The starting design is a 66-residue helical minibinder set against a bacterial DNA starvation/stationary phase protection protein.

Target sequence: MISKPERAATNGRVTRFPIALDVAVCAASVENLNQLLADTISLRDLYKKHHWQVSGPTFYQLHLLFDKHFGEQSELVDEIAERIQTLGGVSIAVAHDVAETTLIPRAPRARDEASVQITRLLHAHEIVLDEARAMARQAAAAGDDGTNDLLVSDVIRTNERQVWFIAEHLVGDGAGR

Starting design: VSLRALLRLDWDSLEFQKAFVALLKEVEEKNPKAVSPFFRFIREAKNSSKSPEEVAEEFERALREQ

Structure prediction before any mutation:
Amino acid sequence: MISKPERAATNGRVTRFPIALDVAVCAASVENLNQLLADTISLRDLYKKHHWQVSGPTFYQLHLLFDKHFGEQSELVDEIAERIQTLGGVSIAVAHDVAETTLIPRAPRARDEASVQITRLLHAHEIVLDEARAMARQAAAAGDDGTNDLLVSDVIRTNERQVWFIAEHLVGDGAGR
Amino acid sequence: VSLRALLRLDWDSLEFQKAFVALLKEVEEKNPKAVSPFFRFIREAKNSSKSPEEVAEEFERALREQ
């Protein structure tokens, strides 16, 4: 017989799945991952915005690089959301919920120079990386190795590599004052 | 940087972004268990009519009651 599933609450209740992990640990990881999910969606959309709006001498490489990074962030969004669901939680998804949850600042509507776009992206990456490192330590301490591995192996490493690729555009600051 | 001071900043500014990063590191260093509540109370400040002072006091109270 299929019992009627309880609707997972946004306030920390999770559906119990037989994954040998305490429900309280699952609920804590779900809360953290939904924060990271909102911020990753926001960072992903910042990359797409800048992909559309970039201009100047570095247009061609940045136009392509920002869209490549958008795609990589999209993969992380799916991985984070599916981990939430695996833990018995309910991932956020829709624009209103992302807007209420994200801590990534809203970018202005106007176009910006490429250096400003890169700086904004670097700052958003730092927020995401700061959160992910804290959340990874918490997951490890709680025995949620699956969440820790996702954060360390995928979220952190992808974001670190993306930081490298865009930050190199700012190297040589003394020459470009 | 205190939570109260962070919440008074323009949330769309670079100043807010830098203060957030610094504060999260400090919060975790002092008490790792405060990290999830820290996110929760910042979201509450963003989405409610509560003042920065009210939210900061509630955060501190929640930590004492753990």

The binder's second helix lies along target residues H123 to R137, with F20, V21 and L24 supplying nonpolar contacts. Its third helix reaches the target's E31, N32, Q35 and Q138 and the stretch from A99 to L103. All structures and binding effects here are computed estimates, untested by experiment. Each round makes substitutions in the parent sequence, the best binder so far.

## Round 1: position 43

Binding is evaluated for R43→M, which is predicted to hurt it severely. In the third helix, R43 forms a salt bridge with the target's E31, hydrogen-bonds to its Q35 and rests against its T101. The methionine variant has no reliable placement, probably because an uncharged, nonpolar side chain cannot replace those polar bonds.

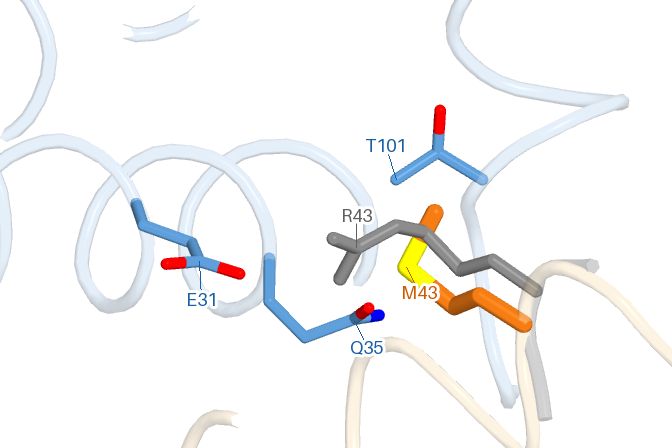
R43→M near target E31, Q35 and T101, with the old side chain gray, the new one orange and target residues blue. In every panel, a dashed line is a polar contact in that particular model; some don't hold up in repeat predictions, and the text doesn't count them.

## Round 2: positions 25, 40, 43 and 47

The K25→Y + R40→Q + R43→M + N47→Y variant's predicted binding falls far below the parent's. No convincing complex emerges. Both arginines that pair with target E31 are gone, as are the side chains meeting target D130 and E100. R43→M alone could account for the loss.

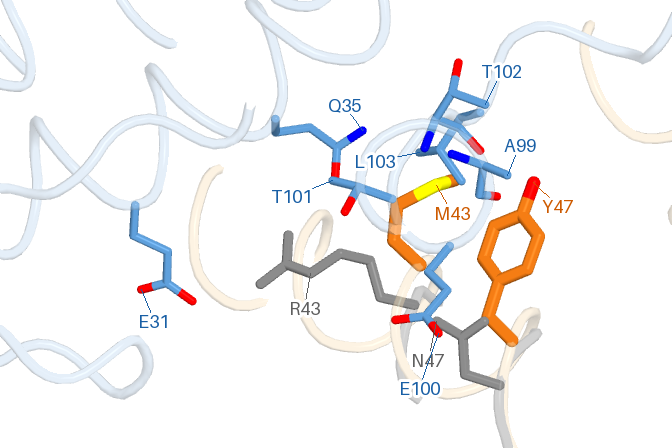
R43→M and N47→Y, overlaid on the parent's pose, near target E31, Q35 and E100.

## Round 3: positions 20, 28, 36 and 39

Once F20→L + E28→V + S36→P + F39→M is in the sequence, expected affinity is much lower. The binder gives up aromatic rings beside target E131, a salt bridge to target R137 and a hydrogen bond to target N32. Proline may also distort the third helix, but without a dependable pose the causes remain unresolved.

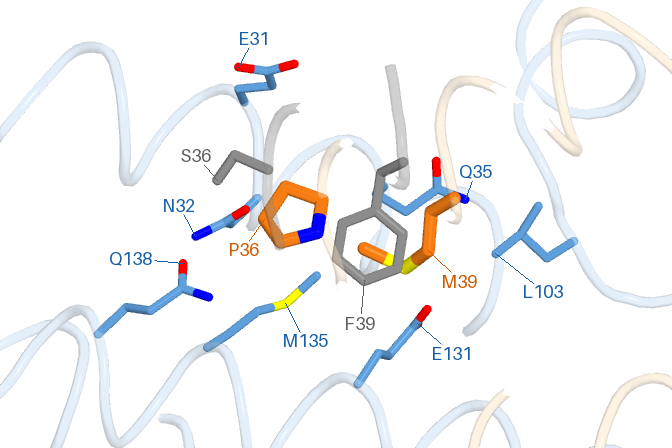
F39→M and S36→P near target N32, Q35, E131 and M135.

## Round 4: positions 18 and 35

For predicted binding, K18→Q + V35→Q is strongly detrimental. In the parent, K18 lies against target H123 and V35 against target Q138. The variant's placement is uncertain. A longer, polar side chain may fit the valine's space poorly, though neither substitution is tested alone.

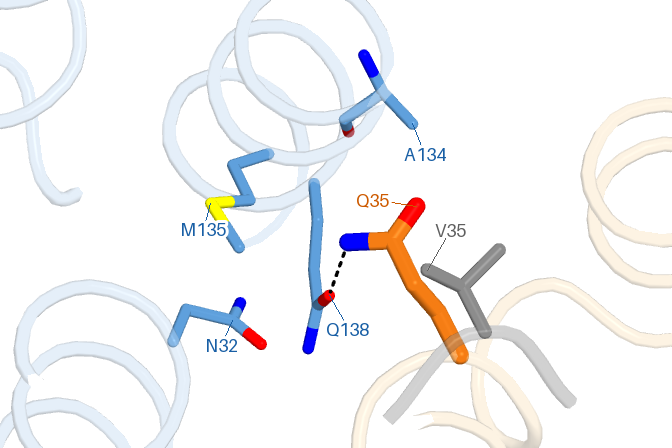
V35→Q near target A134, M135 and Q138.

## Round 5: position 36

If S36→T goes ahead, the parent is expected to be outperformed as a binder. Threonine keeps serine's hydrogen bond to target N32, adds one to target Q138 and nestles against target E31. Its extra methyl group plausibly fills space while steadying the hydroxyl. The substitution is carried forward.

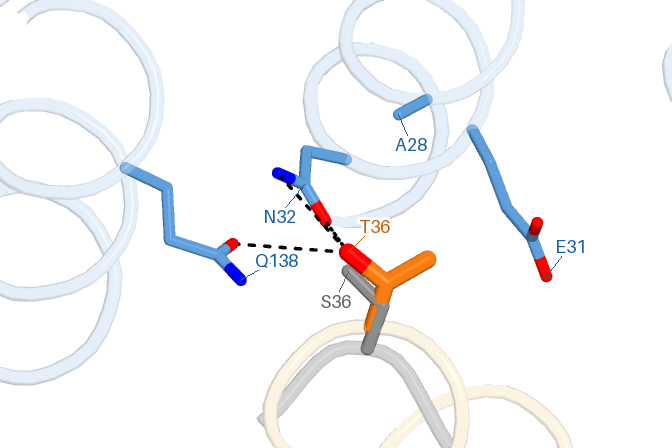
S36→T among target A28, E31, N32 and Q138.

## Round 6: positions 39, 40, 43 and 47

With F39→L + R40→Y + R43→L + N47→H in place, predicted binding falls steeply, and the binder finds no settled position. Contacts with target M135 and E100 are also at stake, but losing the arginines' salt bridges to target E31 is the likeliest cause, consistent with round 1.

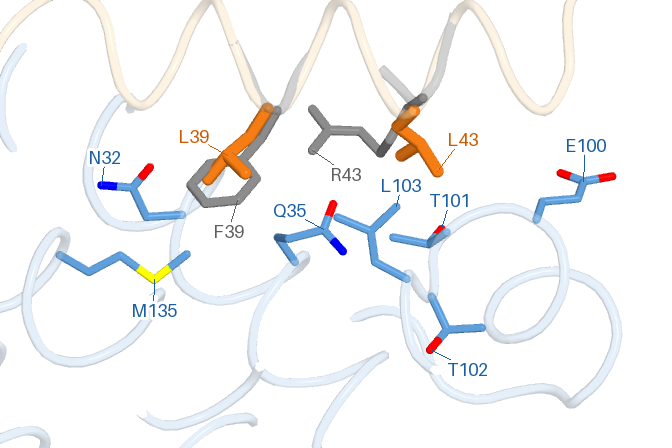
F39→L and R43→L, overlaid on the parent's pose, near target Q35, T101 and M135.

## Round 7: position 33

Evaluated for binding, K33→G is predicted neither to help nor to hurt. This third-helix lysine only grazes target Q138, and glycine makes no lasting contact, so little seems to be lost. The parent is kept.

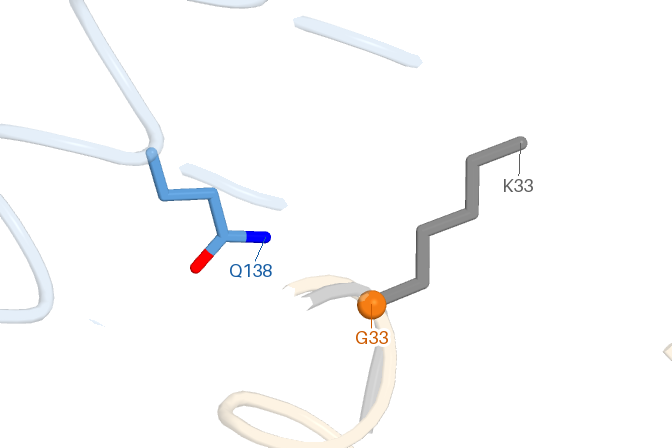
K33→G near target Q138.

## Round 8: position 36

The T36→N variant underperforms the parent in modeled binding. Asparagine hydrogen-bonds to target E31, N32 and the backbone of target A28, but loses the bond to target Q138. Threonine's compact shape and link to that glutamine may matter more than additional polar partners.

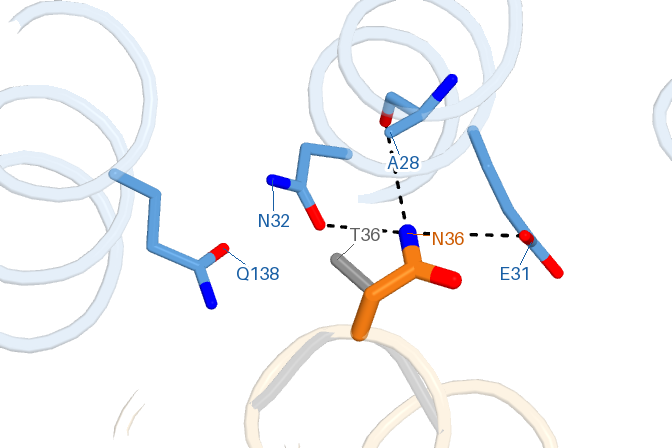
T36→N among target A28, E31, N32 and Q138.

## Round 9: positions 11 and 35

Once W11→L + V35→A is introduced, predicted affinity is far lower. W11, in a binder loop, only brushes target P105, while V35 presses on target Q138. Shrinking both could weaken the interface or the binder's own packing, and the variant docks too uncertainly to tell which.

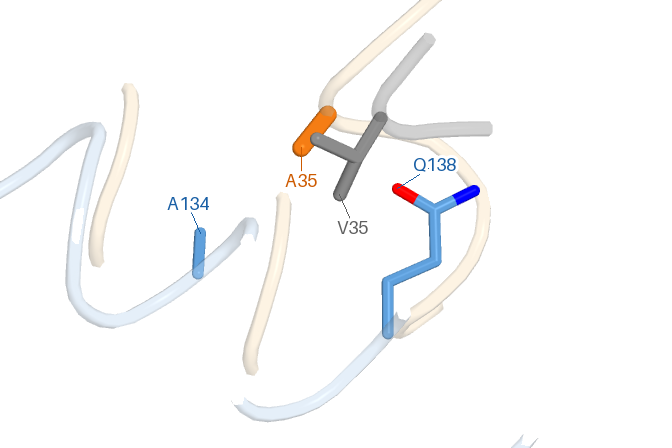
V35→A near target A134 and Q138.

## Round 10: position 33

As far as modeled binding goes, K33→L is detrimental. Leucine has no persistent target contact, and the binder's F39 loses touch with target L103. Since glycine is tolerated here, the missing lysine is an unlikely cause, and the contacts offer no clear explanation.

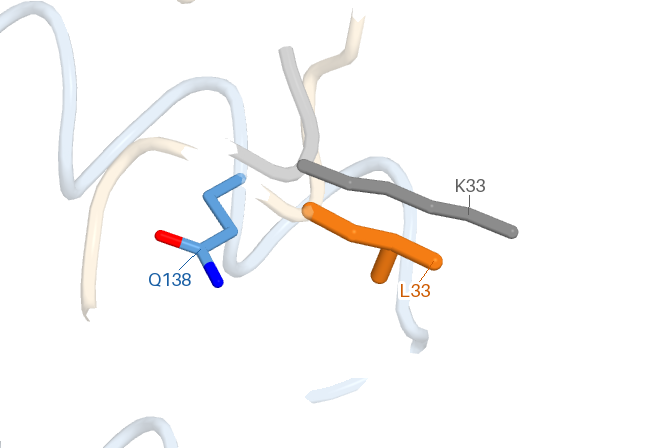
K33→L near target Q138.

## Round 11: positions 17 and 20

If Q17→K + F20→Y is adopted, the variant is predicted to outperform the parent. On the second helix, lysine turns a hydrogen bond with target E126 into a salt bridge. Tyrosine retains the ring's packing on target L103, I127 and E131, and its hydroxyl bonds to that glutamate.

Elsewhere, binder W11 reaches target L103 and binder K25 pairs with target D130, although binder R43 loses its bond to target Q35. Both substitutions appear to suit this acidic surface, and they are carried forward together, their separate contributions unknown.

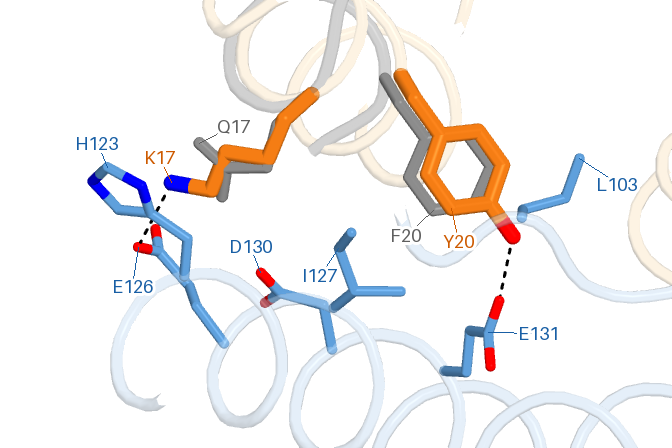
Q17→K and F20→Y against target L103, E126, I127 and E131.

## Round 12: positions 21 and 39

With V21→L + F39→L in place, predicted binding stays about level. L21 extends valine's contacts to target E126, while L39 keeps target Q35 but lets go of E131 and M135. Neighboring second-helix contacts also loosen. Gains and losses may cancel, and the parent stands.

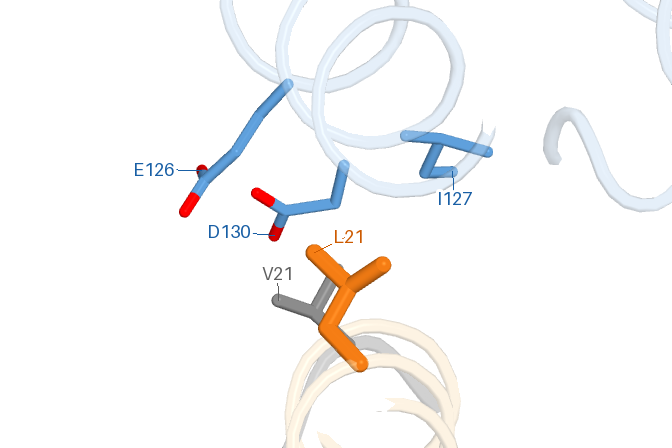
V21→L near target E126, I127 and D130.

## Round 13: position 25

Binding is evaluated for K25→R, with no appreciable change predicted. Either positive side chain forms a salt bridge from the second helix to target D130, which probably makes them interchangeable. Lysine stays.

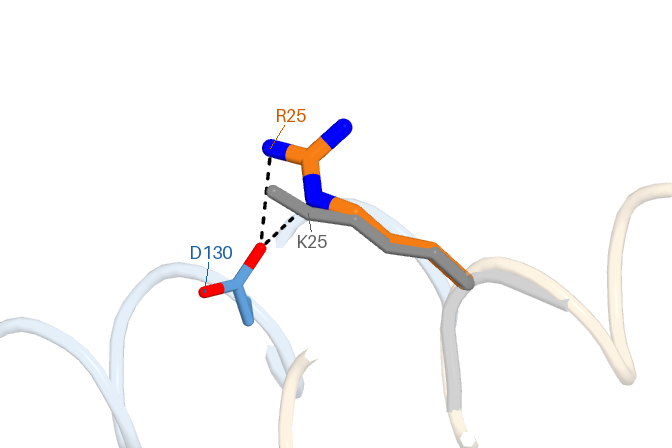
K25→R beside target D130.

## Round 14: position 3

The L3→K variant is predicted to bind far less well than the parent. Neither residue holds a contact with the target from this first-helix position, yet binder W11, Y20 and K46 lose packing on target L103, E131 and E100, respectively. The charge may disturb the helical bundle that supports the interface.

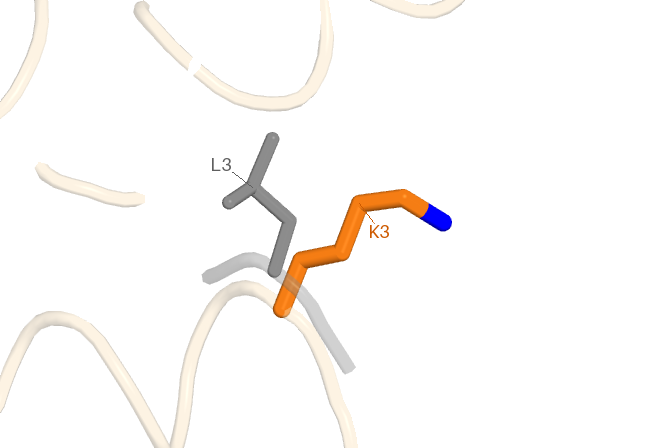
L3→K, with no target residue close enough to draw.

## Round 15: position 20

Once Y20→R is in the sequence, expected affinity is much lower. Arginine keeps only the contact with target I127, losing both L103 and E131, and nearby binder residues lose packing too. Despite the surrounding acidic groups, a flexible cation seems a poor replacement for a broad aromatic ring.

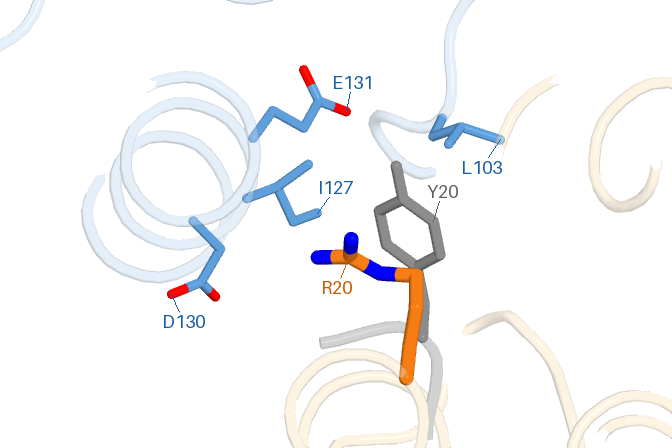
Y20→R among target L103, I127, D130 and E131.

## Round 16: positions 28, 34, 39 and 49

For predicted binding, E28→A + A34→H + F39→L + S49→D is beneficial. The binder's new A28 still touches target A134 but forfeits the salt bridge to target R137. L39 only skims the target, and positions 34 and 49 make no regular contact before or after.

Binder L24 now reaches target A134 and binder P32 settles against target R137 and Q138, while the salt bridge from binder K25 disappears. Smaller side chains may let the helices reseat, but no single substitution can be credited. All four are carried forward.

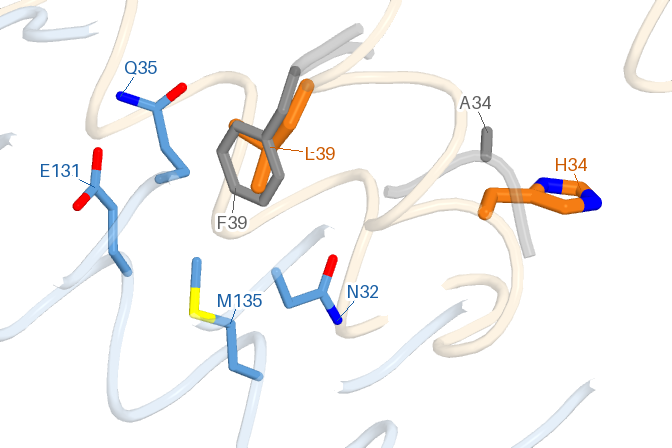
F39→L and A34→H, with target N32, Q35, E131 and M135.

## Round 17: positions 25 and 33

If K25→A + K33→Q goes ahead, the parent is expected to be roughly matched. Old and new side chains alike make only glancing contact with target D130 and Q138, respectively, so both lysines appear dispensable here. The parent is retained.

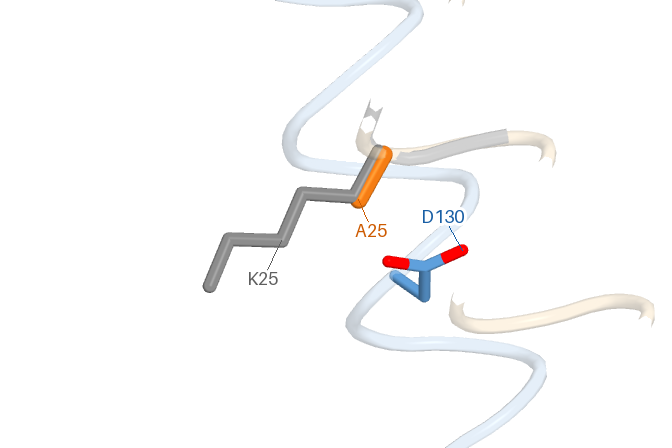
K25→A near target D130.

## What the target favors

The best design comes from round 16 and carries Q17→K + F20→Y + E28→A + A34→H + S36→T + F39→L + S49→D. It has a confidently modeled interface and is predicted to bind far better than the starting design.

Final design: VSLRALLRLDWDSLEFKKAYVALLKEVAEKNPKHVTPFLRFIREAKNSDKSPEEVAEEFERALREQ

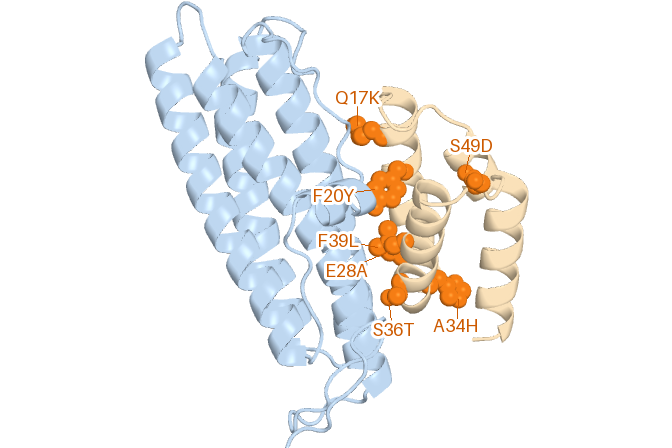
The final complex, with the target pale blue, the binder pale orange and side chains that differ from the start as orange spheres.

On the binder's second helix, the predictions favor an aromatic ring at position 20, over target L103 and I127, with a hydroxyl for target E131. They favor it alongside lysine at 17, facing target E126, and aliphatic side chains at 21 and 24. On the third helix, they favor threonine at 36, linking target N32 and Q138, and arginine at 43, paired with target E31. Binder R40 and V35 also seem worth keeping, though they are changed only in combinations.

Binder position 25 is permissive, and leucine can serve at 39. The predictions argue against nonpolar residues at 43, arginine at 20, asparagine at 36 and leucine at 33, and against lysine at 3, even though that position lies outside the interface.